A lysine on one helix of the target, a DUF465 domain-containing protein from unclassified Acidobacteriota, sat at the heart of the site, met by aromatic rings and a glutamate from an antibody Fv. All structures here were computed, and each shift in binding reflects how a prediction rated the variant's interface, with nothing measured.

Target: MDRSLEELKQELIATNEEFSRLAKEHSEHKRRLEELYQHPHLSTANRVEEVNLKKRKLYLKDQMERILQKHKKEMVA

Starting Fv: VH: QVQLQQPGTELVNPGASLKMSCKTSGYTFTFWTMHWVKQTPGQGLEWIGAIDLEEDKISYSQKFKGKATLTTDTSSSTAYMQLSSLTSEDSAVYYCARDRDDGMNYWGQGTSVTVSS VL: QIVLTQSPSSLAVSVGEKVTLSCKSSQSLDPNGRALNDLAWYQQKSGRSPKLLLHWIFMRASGVPDRFTGSGSGTDFTLTISSVKAEDLAVYYCQQSNDDLVTFGGGTKLEIK

The predicted pose of the binder on its target:
């Protein structure tokens, strides 16, 4: 039971085009943020990029949660 | 609606251990971080630690290492904190709070712990 | 570890006054020149759980009135209440979460005269 949510997430990555796209974009934004944080000083452009990446990353995760909750209800039914 | 449900009060003996719960509903339990925060009466907020369920990472305040143990049960969407070797200094209100990377935006009502002296 | 020092520890003001609360960190919260820090502000009314007011220095949480504003960078951060209302009676806490370790400031108690 407790692994059914993770299993659903992995299934959606494989089978749902919208969820797969969101997950990929989220991972790319997370990776880029990690790269930015390795620099001792960020350029002005990189500082703007950081702000936009943080906002976008949260938005993407909200959309993934919405899809996951919808399919969790359908899986139980 | 997001809910974090905690027991209201716990009365315990010195030297005992206490495991308290934070039952969640209304959101995806494994997506976000759960924090635990201590507040003694009339005092400020003190961070105990957190579990980031997505990254499977547990962090503790240095002060609470060896005192607090954080666990979860994902099948019941419940977070737990165990406090060991209780003393009167552990008498406080303990909150759980969910963090979405933009702050702790939902808090439980708190568990008031009284360690009899 | 990062220590947050809030000042004043308490203050009393009249309804309609402007209030500025200070939070100073022992280390810079943006050592890499980030546009946003992980600094947040919470309001706690007596007998209640804390409520998130601001995150990332100045971003208001849902439902927070625009009389609450945040600013600052580096080590110096402020919460401003542009026109205090009686309902703003509370303790206000700042909080940082760099490197996945969280600390709170000691709080500022706001009282209404």

Numbering runs sequentially along each chain and follows no antibody scheme. Binder residues are marked heavy or light.

That lysine, target K61, lay against heavy F31 and W32 and formed a salt bridge with heavy E54. Heavy T28 hydrogen-bonded to target E65 and Q69, while the light chain rested on target Y37, P40, V51 and K54. Each step altered the best design so far, called the template.

## Step 1: CDR-H1 and CDR-L1

Heavy T28R + light R34G was expected to be a much weaker binder. The threonine had hydrogen-bonded to target E65 and Q69, and the light-chain arginine had rested on target Y37. The variant could not be placed reliably. Either a long side chain replacing a small hydroxyl or the loss of cover for the tyrosine could have been responsible.

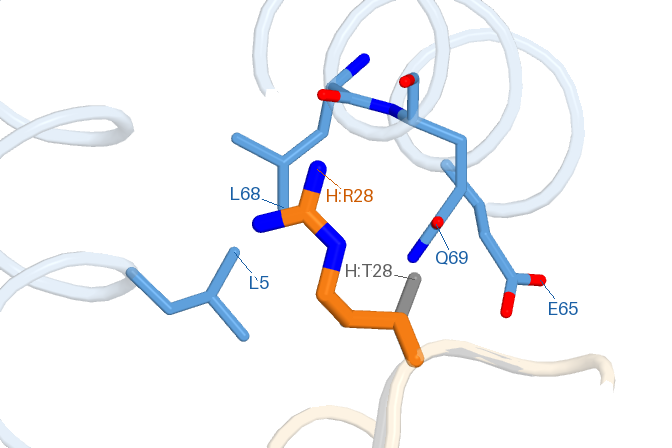
Heavy T28R overlaid on the template's pose near target L5, E65, L68 and Q69, with the old side chain gray, the new one orange and target residues blue. Here and below, any dashes link polar atoms that lie close in one sampled model; only those that persist from model to model count as bonds in the text.

## Step 2: CDR-H1 and CDR-H2

With heavy F31L + E54D, a weaker binder was predicted. The phenylalanine had spanned target K61, M64, E65 and L68, and the glutamate had paired with K61. No trustworthy pose emerged. Both replacements kept their general chemistry but were smaller, suggesting that reach mattered at one position or both.

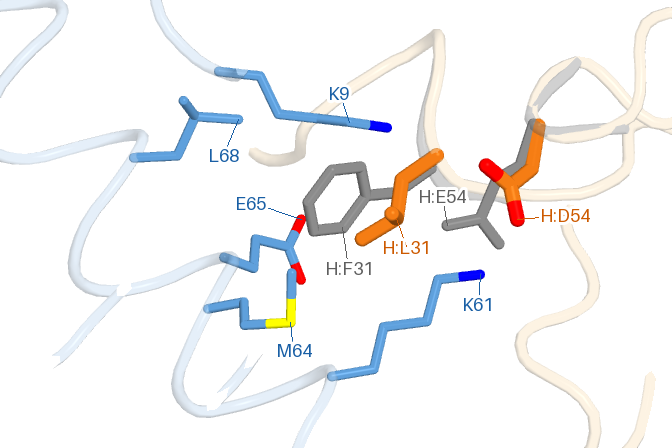
Heavy F31L + E54D on the template's pose, with target K9, K61, M64, E65 and L68.

## Step 3: CDR-L1

Light L36M left expected binding about the same and was not kept. Leucine had touched target V51, whereas methionine lay against target K54, apparently trading one nonpolar contact for a comparable one.

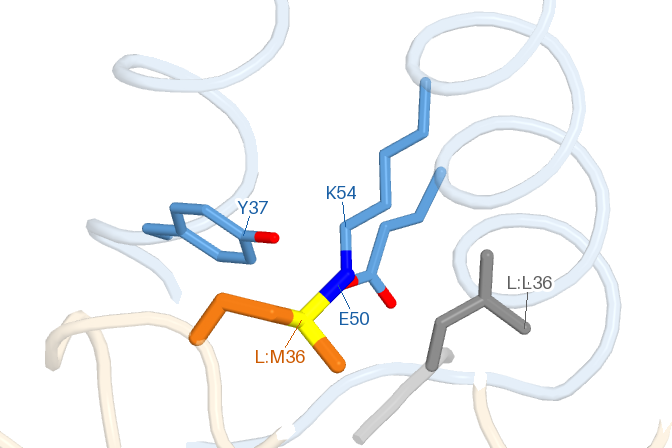
Light L36M, with the old binder laid onto the new pose, beside target Y37, E50 and K54.

## Step 4: CDR-H1

Heavy T30A was expected to be a stronger binder and became the template. Threonine had only grazed target L5. Alanine settled against it, and neighbouring heavy F31 reached that leucine too. Removing a branched, polar side chain probably let these hydrophobic surfaces close together.

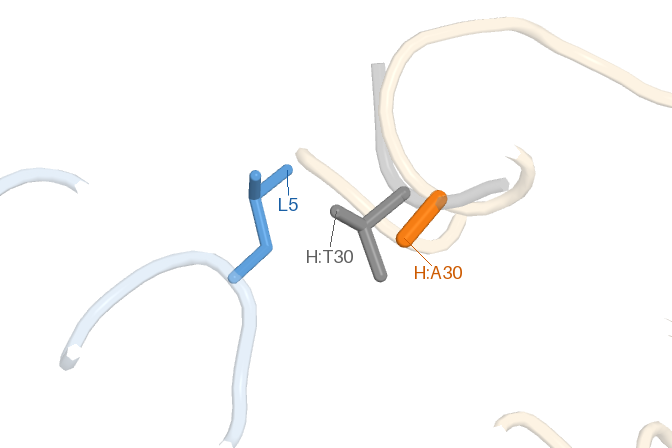
Heavy T30A beside target L5.

## Step 5: CDR-L1 and CDR-L2

Light N32W + W56E gave a weaker predicted binder. The new tryptophan leaned on target P40, which asparagine had only brushed. The old tryptophan had covered target K54 and K55, and its replacement formed a salt bridge with K54. Heavy W32 also lost its packing against target E65. A charge pair may have been a poor substitute for a ring across the lysines' hydrocarbon stems, though neither change was tested alone.

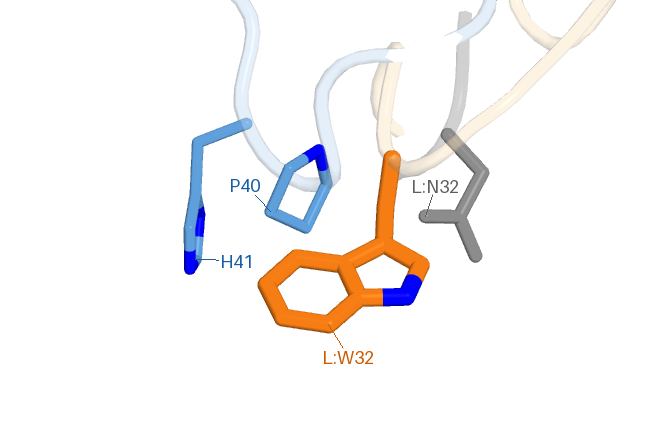
Light N32W, with the old binder laid onto the new pose, near target P40 and H41.

## Step 6: CDR-H1 and CDR-L1

Heavy Y27W + light L36I was expected to bind about as well as the template, which stayed. Either heavy-chain ring merely skimmed target E65 and Q69. Light L36 had rested on target Y37 in this template, while isoleucine met target E50, V51 and K54, with a backbone hydrogen bond to E50. Heavy T28 and F31 gained some contacts and lost others, so the rearrangement seemed to balance out.

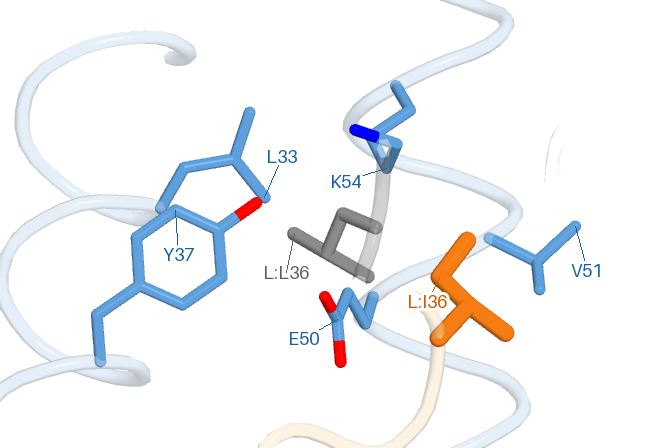
Light L36I among target L33, Y37, E50, V51 and K54.

## Step 7: CDR-H3 and CDR-L1

Heavy R100S + light N32G produced a stronger expected binder, and both changes were carried forward. The arginine's salt bridge to target D62 disappeared, leaving serine just within reach of target L58. Glycine, like the asparagine before it, made only glancing contact around target P40.

Elsewhere, heavy F31 gained target L68 and light W56 moved from target K55 to L58, while heavy T28 and W32 lost some packing. Smaller residues may have let the loops settle differently, but the contacts did not clearly explain the gain.

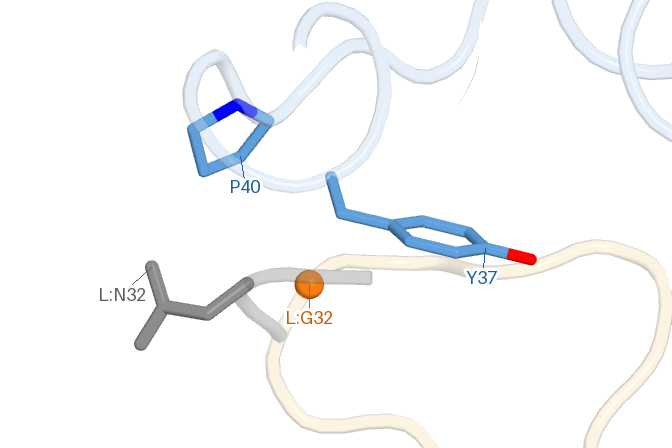
Light N32G near target Y37 and P40.

## Step 8: CDR-L2

After light W56Q + M59Y, the Fv was expected to be a far weaker binder. Tryptophan had lain against target K54 and L58, and methionine against target K55. The new pose was uncertain. Glutamine offers less nonpolar surface and tyrosine is bulkier and stiffer than methionine, so either could have spoiled the fit.

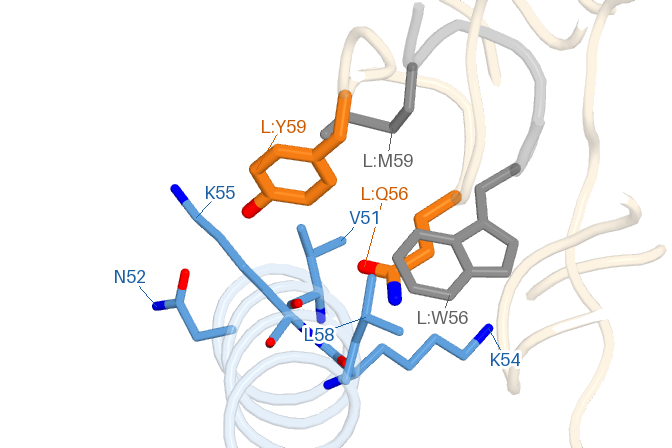
Light W56Q + M59Y with target V51, N52, K54, K55 and L58.

## Step 9: CDR-H3 and CDR-L1

Heavy D101V + light A35V made for a much weaker predicted binder. The aspartate had hovered by target K57, L58 and K61, and its replacement rested on L58. The alanine had fitted against target R47 with a backbone hydrogen bond to target E50, but valine there only grazed target V51. Heavy A30 also lost target L5. Crowding in the light loop and removal of an acid near lysines were both plausible causes.

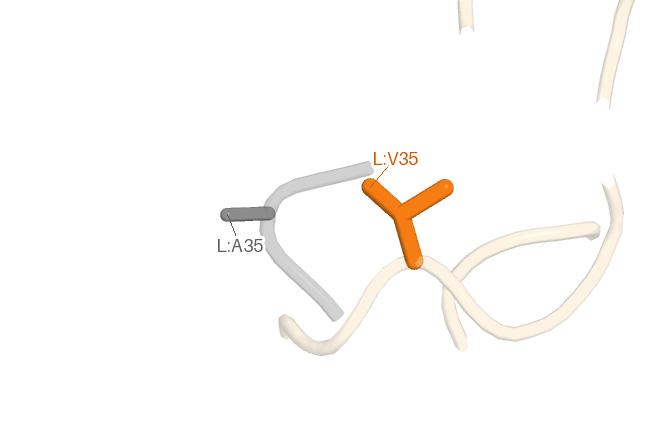
Light A35V, with the old binder laid onto the new pose and no target residue close enough to draw.

## Step 10: CDR-H1 and CDR-L1

For heavy Y27Q + light R34K, the prediction was a far weaker binder. Tyrosine had scarcely reached target E65 and Q69, while arginine had lain on target Y37. No dependable pose was found. Lysine lacks the flat guanidinium group that suits an aromatic neighbour, although the heavy-chain tyrosine might equally have been supporting its own loop.

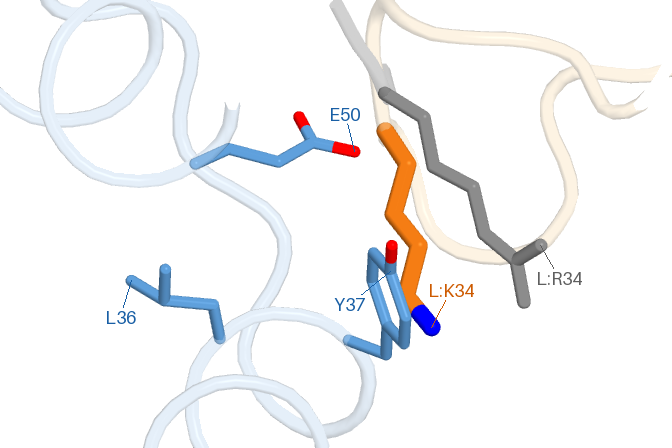
Light R34K on the template's pose, near target L36, Y37 and E50.

## Step 11: CDR-H1

Heavy T28H alone was expected to be a much weaker binder. Threonine had hydrogen-bonded to target E65 and Q69 and touched target L68, and the histidine variant had no reliable placement. Together with the arginine in step 1, this suggested that the position needed a compact hydrogen-bonding side chain.

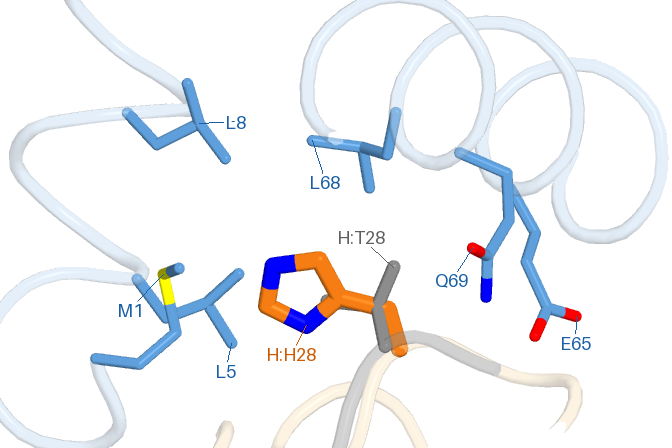
Heavy T28H among target M1, L5, L8, E65, L68 and Q69.

## Step 12: CDR-H1 and CDR-H2

Heavy Y27L + E54S yielded a far weaker expected binder. The tyrosine had been marginal to target E65 and Q69, but the glutamate had bridged target K9 and K61. The complex could not be modelled with confidence. A short, neutral serine could not replace those salt bridges, though losing the ring may also have contributed.

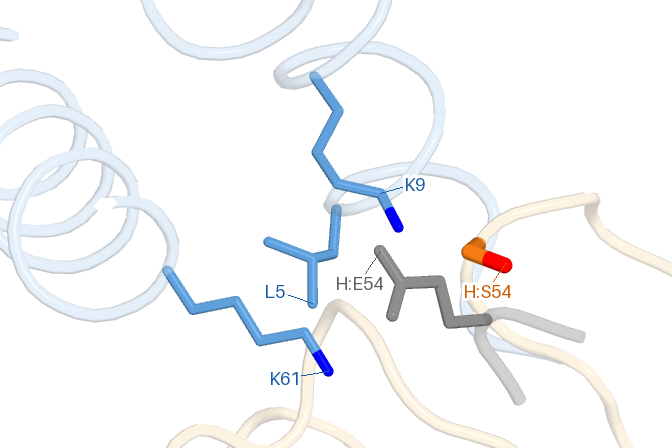
Heavy E54S near target L5, K9 and K61.

## Step 13: CDR-H2

On its own, heavy E54L was predicted to be a much weaker binder. Leucine put hydrocarbon where a carboxylate had joined target K9 and K61, and no convincing pose remained. This isolated the glutamate's importance, most likely as a counter-charge to those lysines.

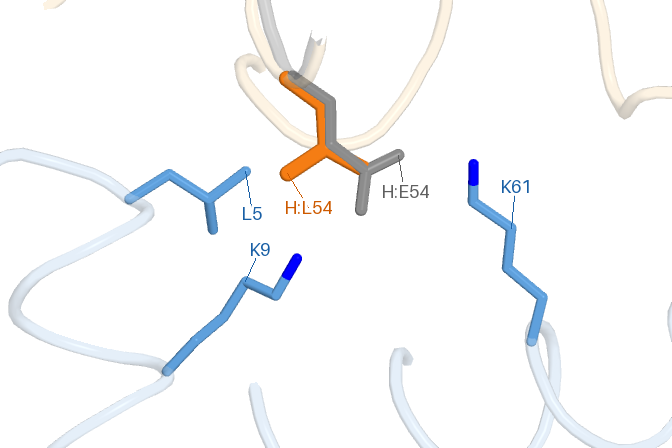
Heavy E54L on the template's pose, with target L5, K9 and K61.

## Step 14: CDR-H3 and CDR-L2

Heavy D102I + light F58S was expected to be a stronger binder, and the pair entered the template. Isoleucine lay against target L58 as aspartate had, offering a hydrophobic partner in place of a charge. Neither residue at light position 58 held a lasting target contact, and light W56 slipped off target L58. The isoleucine offered the simpler explanation, but the two changes were not separated.

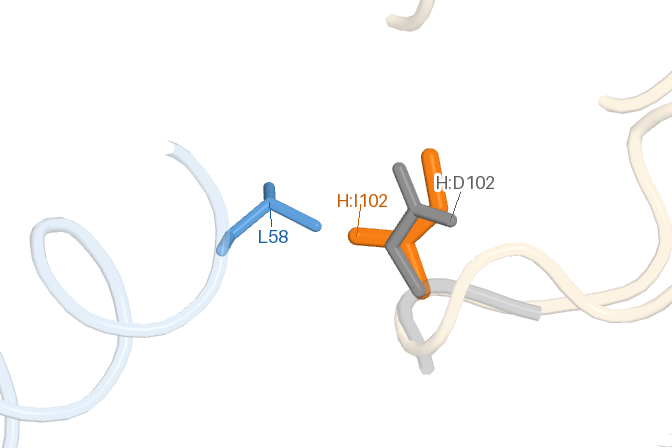
Heavy D102I beside target L58.

## Step 15: CDR-H3

Heavy I102F turned the template into a far weaker predicted binder. Phenylalanine still met target L58, but light L36 lost its contact with target K54. Hydrophobicity alone seemed insufficient here, and the larger ring may have displaced the neighbouring light chain.

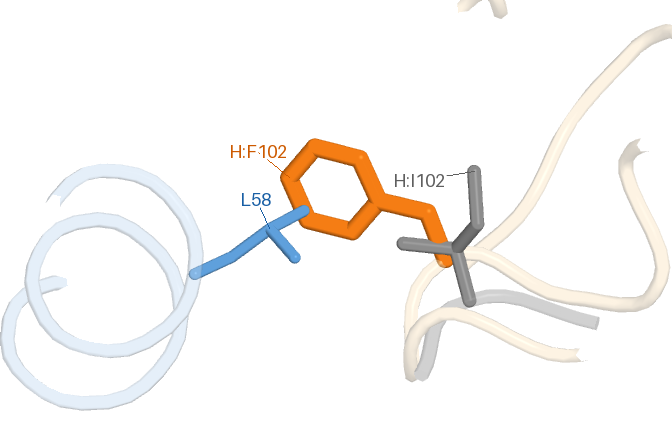
Heavy I102F beside target L58.

## Step 16: CDR-H1 and CDR-H2

With heavy A30Y + E54Q, a much weaker binder was expected. Tyrosine kept alanine's contact with target L5 and added packing and a hydrogen bond to target E6. Glutamine offered a hydrogen bond to target K61 in place of the salt bridges to K9 and K61, and heavy D101 also came against K61. The added contacts probably could not repay the lost charge, although the tyrosine's bulk may have carried its own cost.

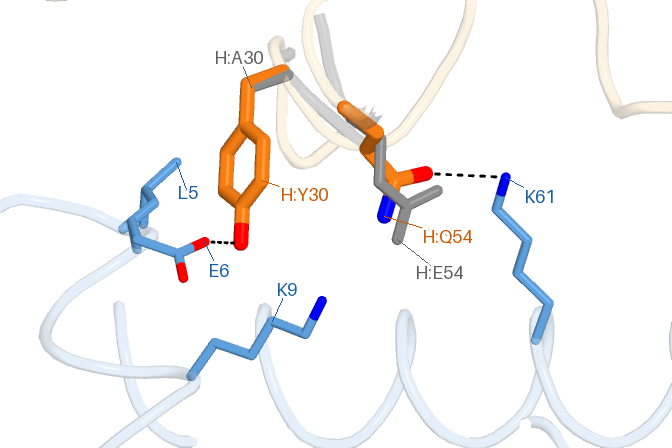
Heavy A30Y + E54Q with target L5, E6, K9 and K61.

## Step 17: CDR-H2 and CDR-L2

Heavy D52N + light A61Y left predicted binding essentially unchanged and was not adopted. Neither position engaged the target consistently before or after. Heavy D101 gained packing against target K61 without evident benefit.

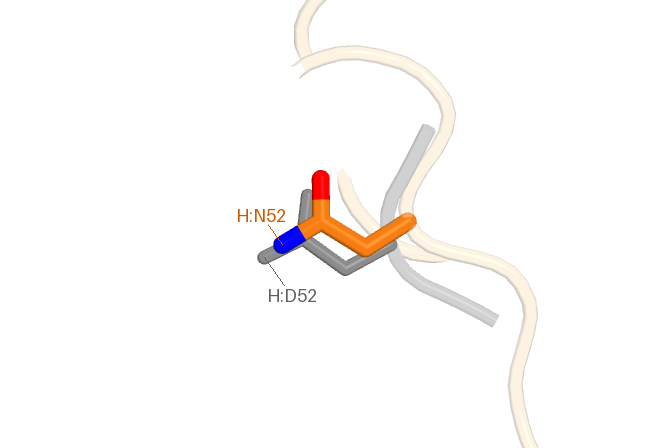
Heavy D52N, with no target residue near enough to draw.

## The final design

The best design came from step 14 and carried heavy T30A + R100S + D102I with light N32G + F58S. It had a confidently modelled interface and was expected to be a far stronger binder than the starting Fv.

Final Fv: VH: QVQLQQPGTELVNPGASLKMSCKTSGYTFAFWTMHWVKQTPGQGLEWIGAIDLEEDKISYSQKFKGKATLTTDTSSSTAYMQLSSLTSEDSAVYYCARDSDIGMNYWGQGTSVTVSS VL: QIVLTQSPSSLAVSVGEKVTLSCKSSQSLDPGGRALNDLAWYQQKSGRSPKLLLHWISMRASGVPDRFTGSGSGTDFTLTISSVKAEDLAVYYCQQSNDDLVTFGGGTKLEIK

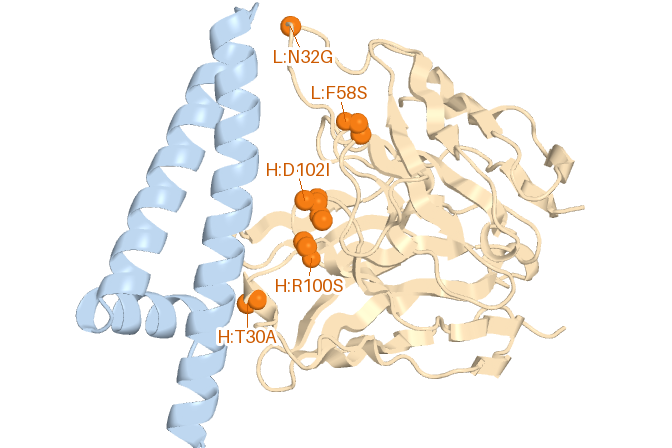
The whole final complex, with the target pale blue, the binder pale orange and side chains that differ from the start as orange spheres.

## What this target wanted

On the heavy chain, the predictions most clearly favored a glutamate at 54 reaching target K9 and K61, and a compact threonine at 28 bonding to target E65 and Q69. They also favored a small alanine at heavy 30 against target L5, next to the aromatic heavy F31 and W32 over target K61 and E65. Heavy D101 and E55 supplied further acids for target K61 and K30. Against target L58, isoleucine at heavy 102 was much preferred to phenylalanine.

On the light chain, the favored design used small residues at 32, 33 and 35, whose backbones bonded to target L42, R47 and E50. Light R34 covered target Y37, light W56 and M59 lay along target K54 and K55, and light D38 paired with K54. These preferences were less certain, resting on paired changes or on the modelled contacts alone. Light 36 tolerated other aliphatic side chains.

The predictions argued against removing the charge at heavy 54, enlarging heavy 28 or placing a ring at heavy 102. More tentatively, they disfavored replacing light W56 with a polar residue, even one that formed a new salt bridge.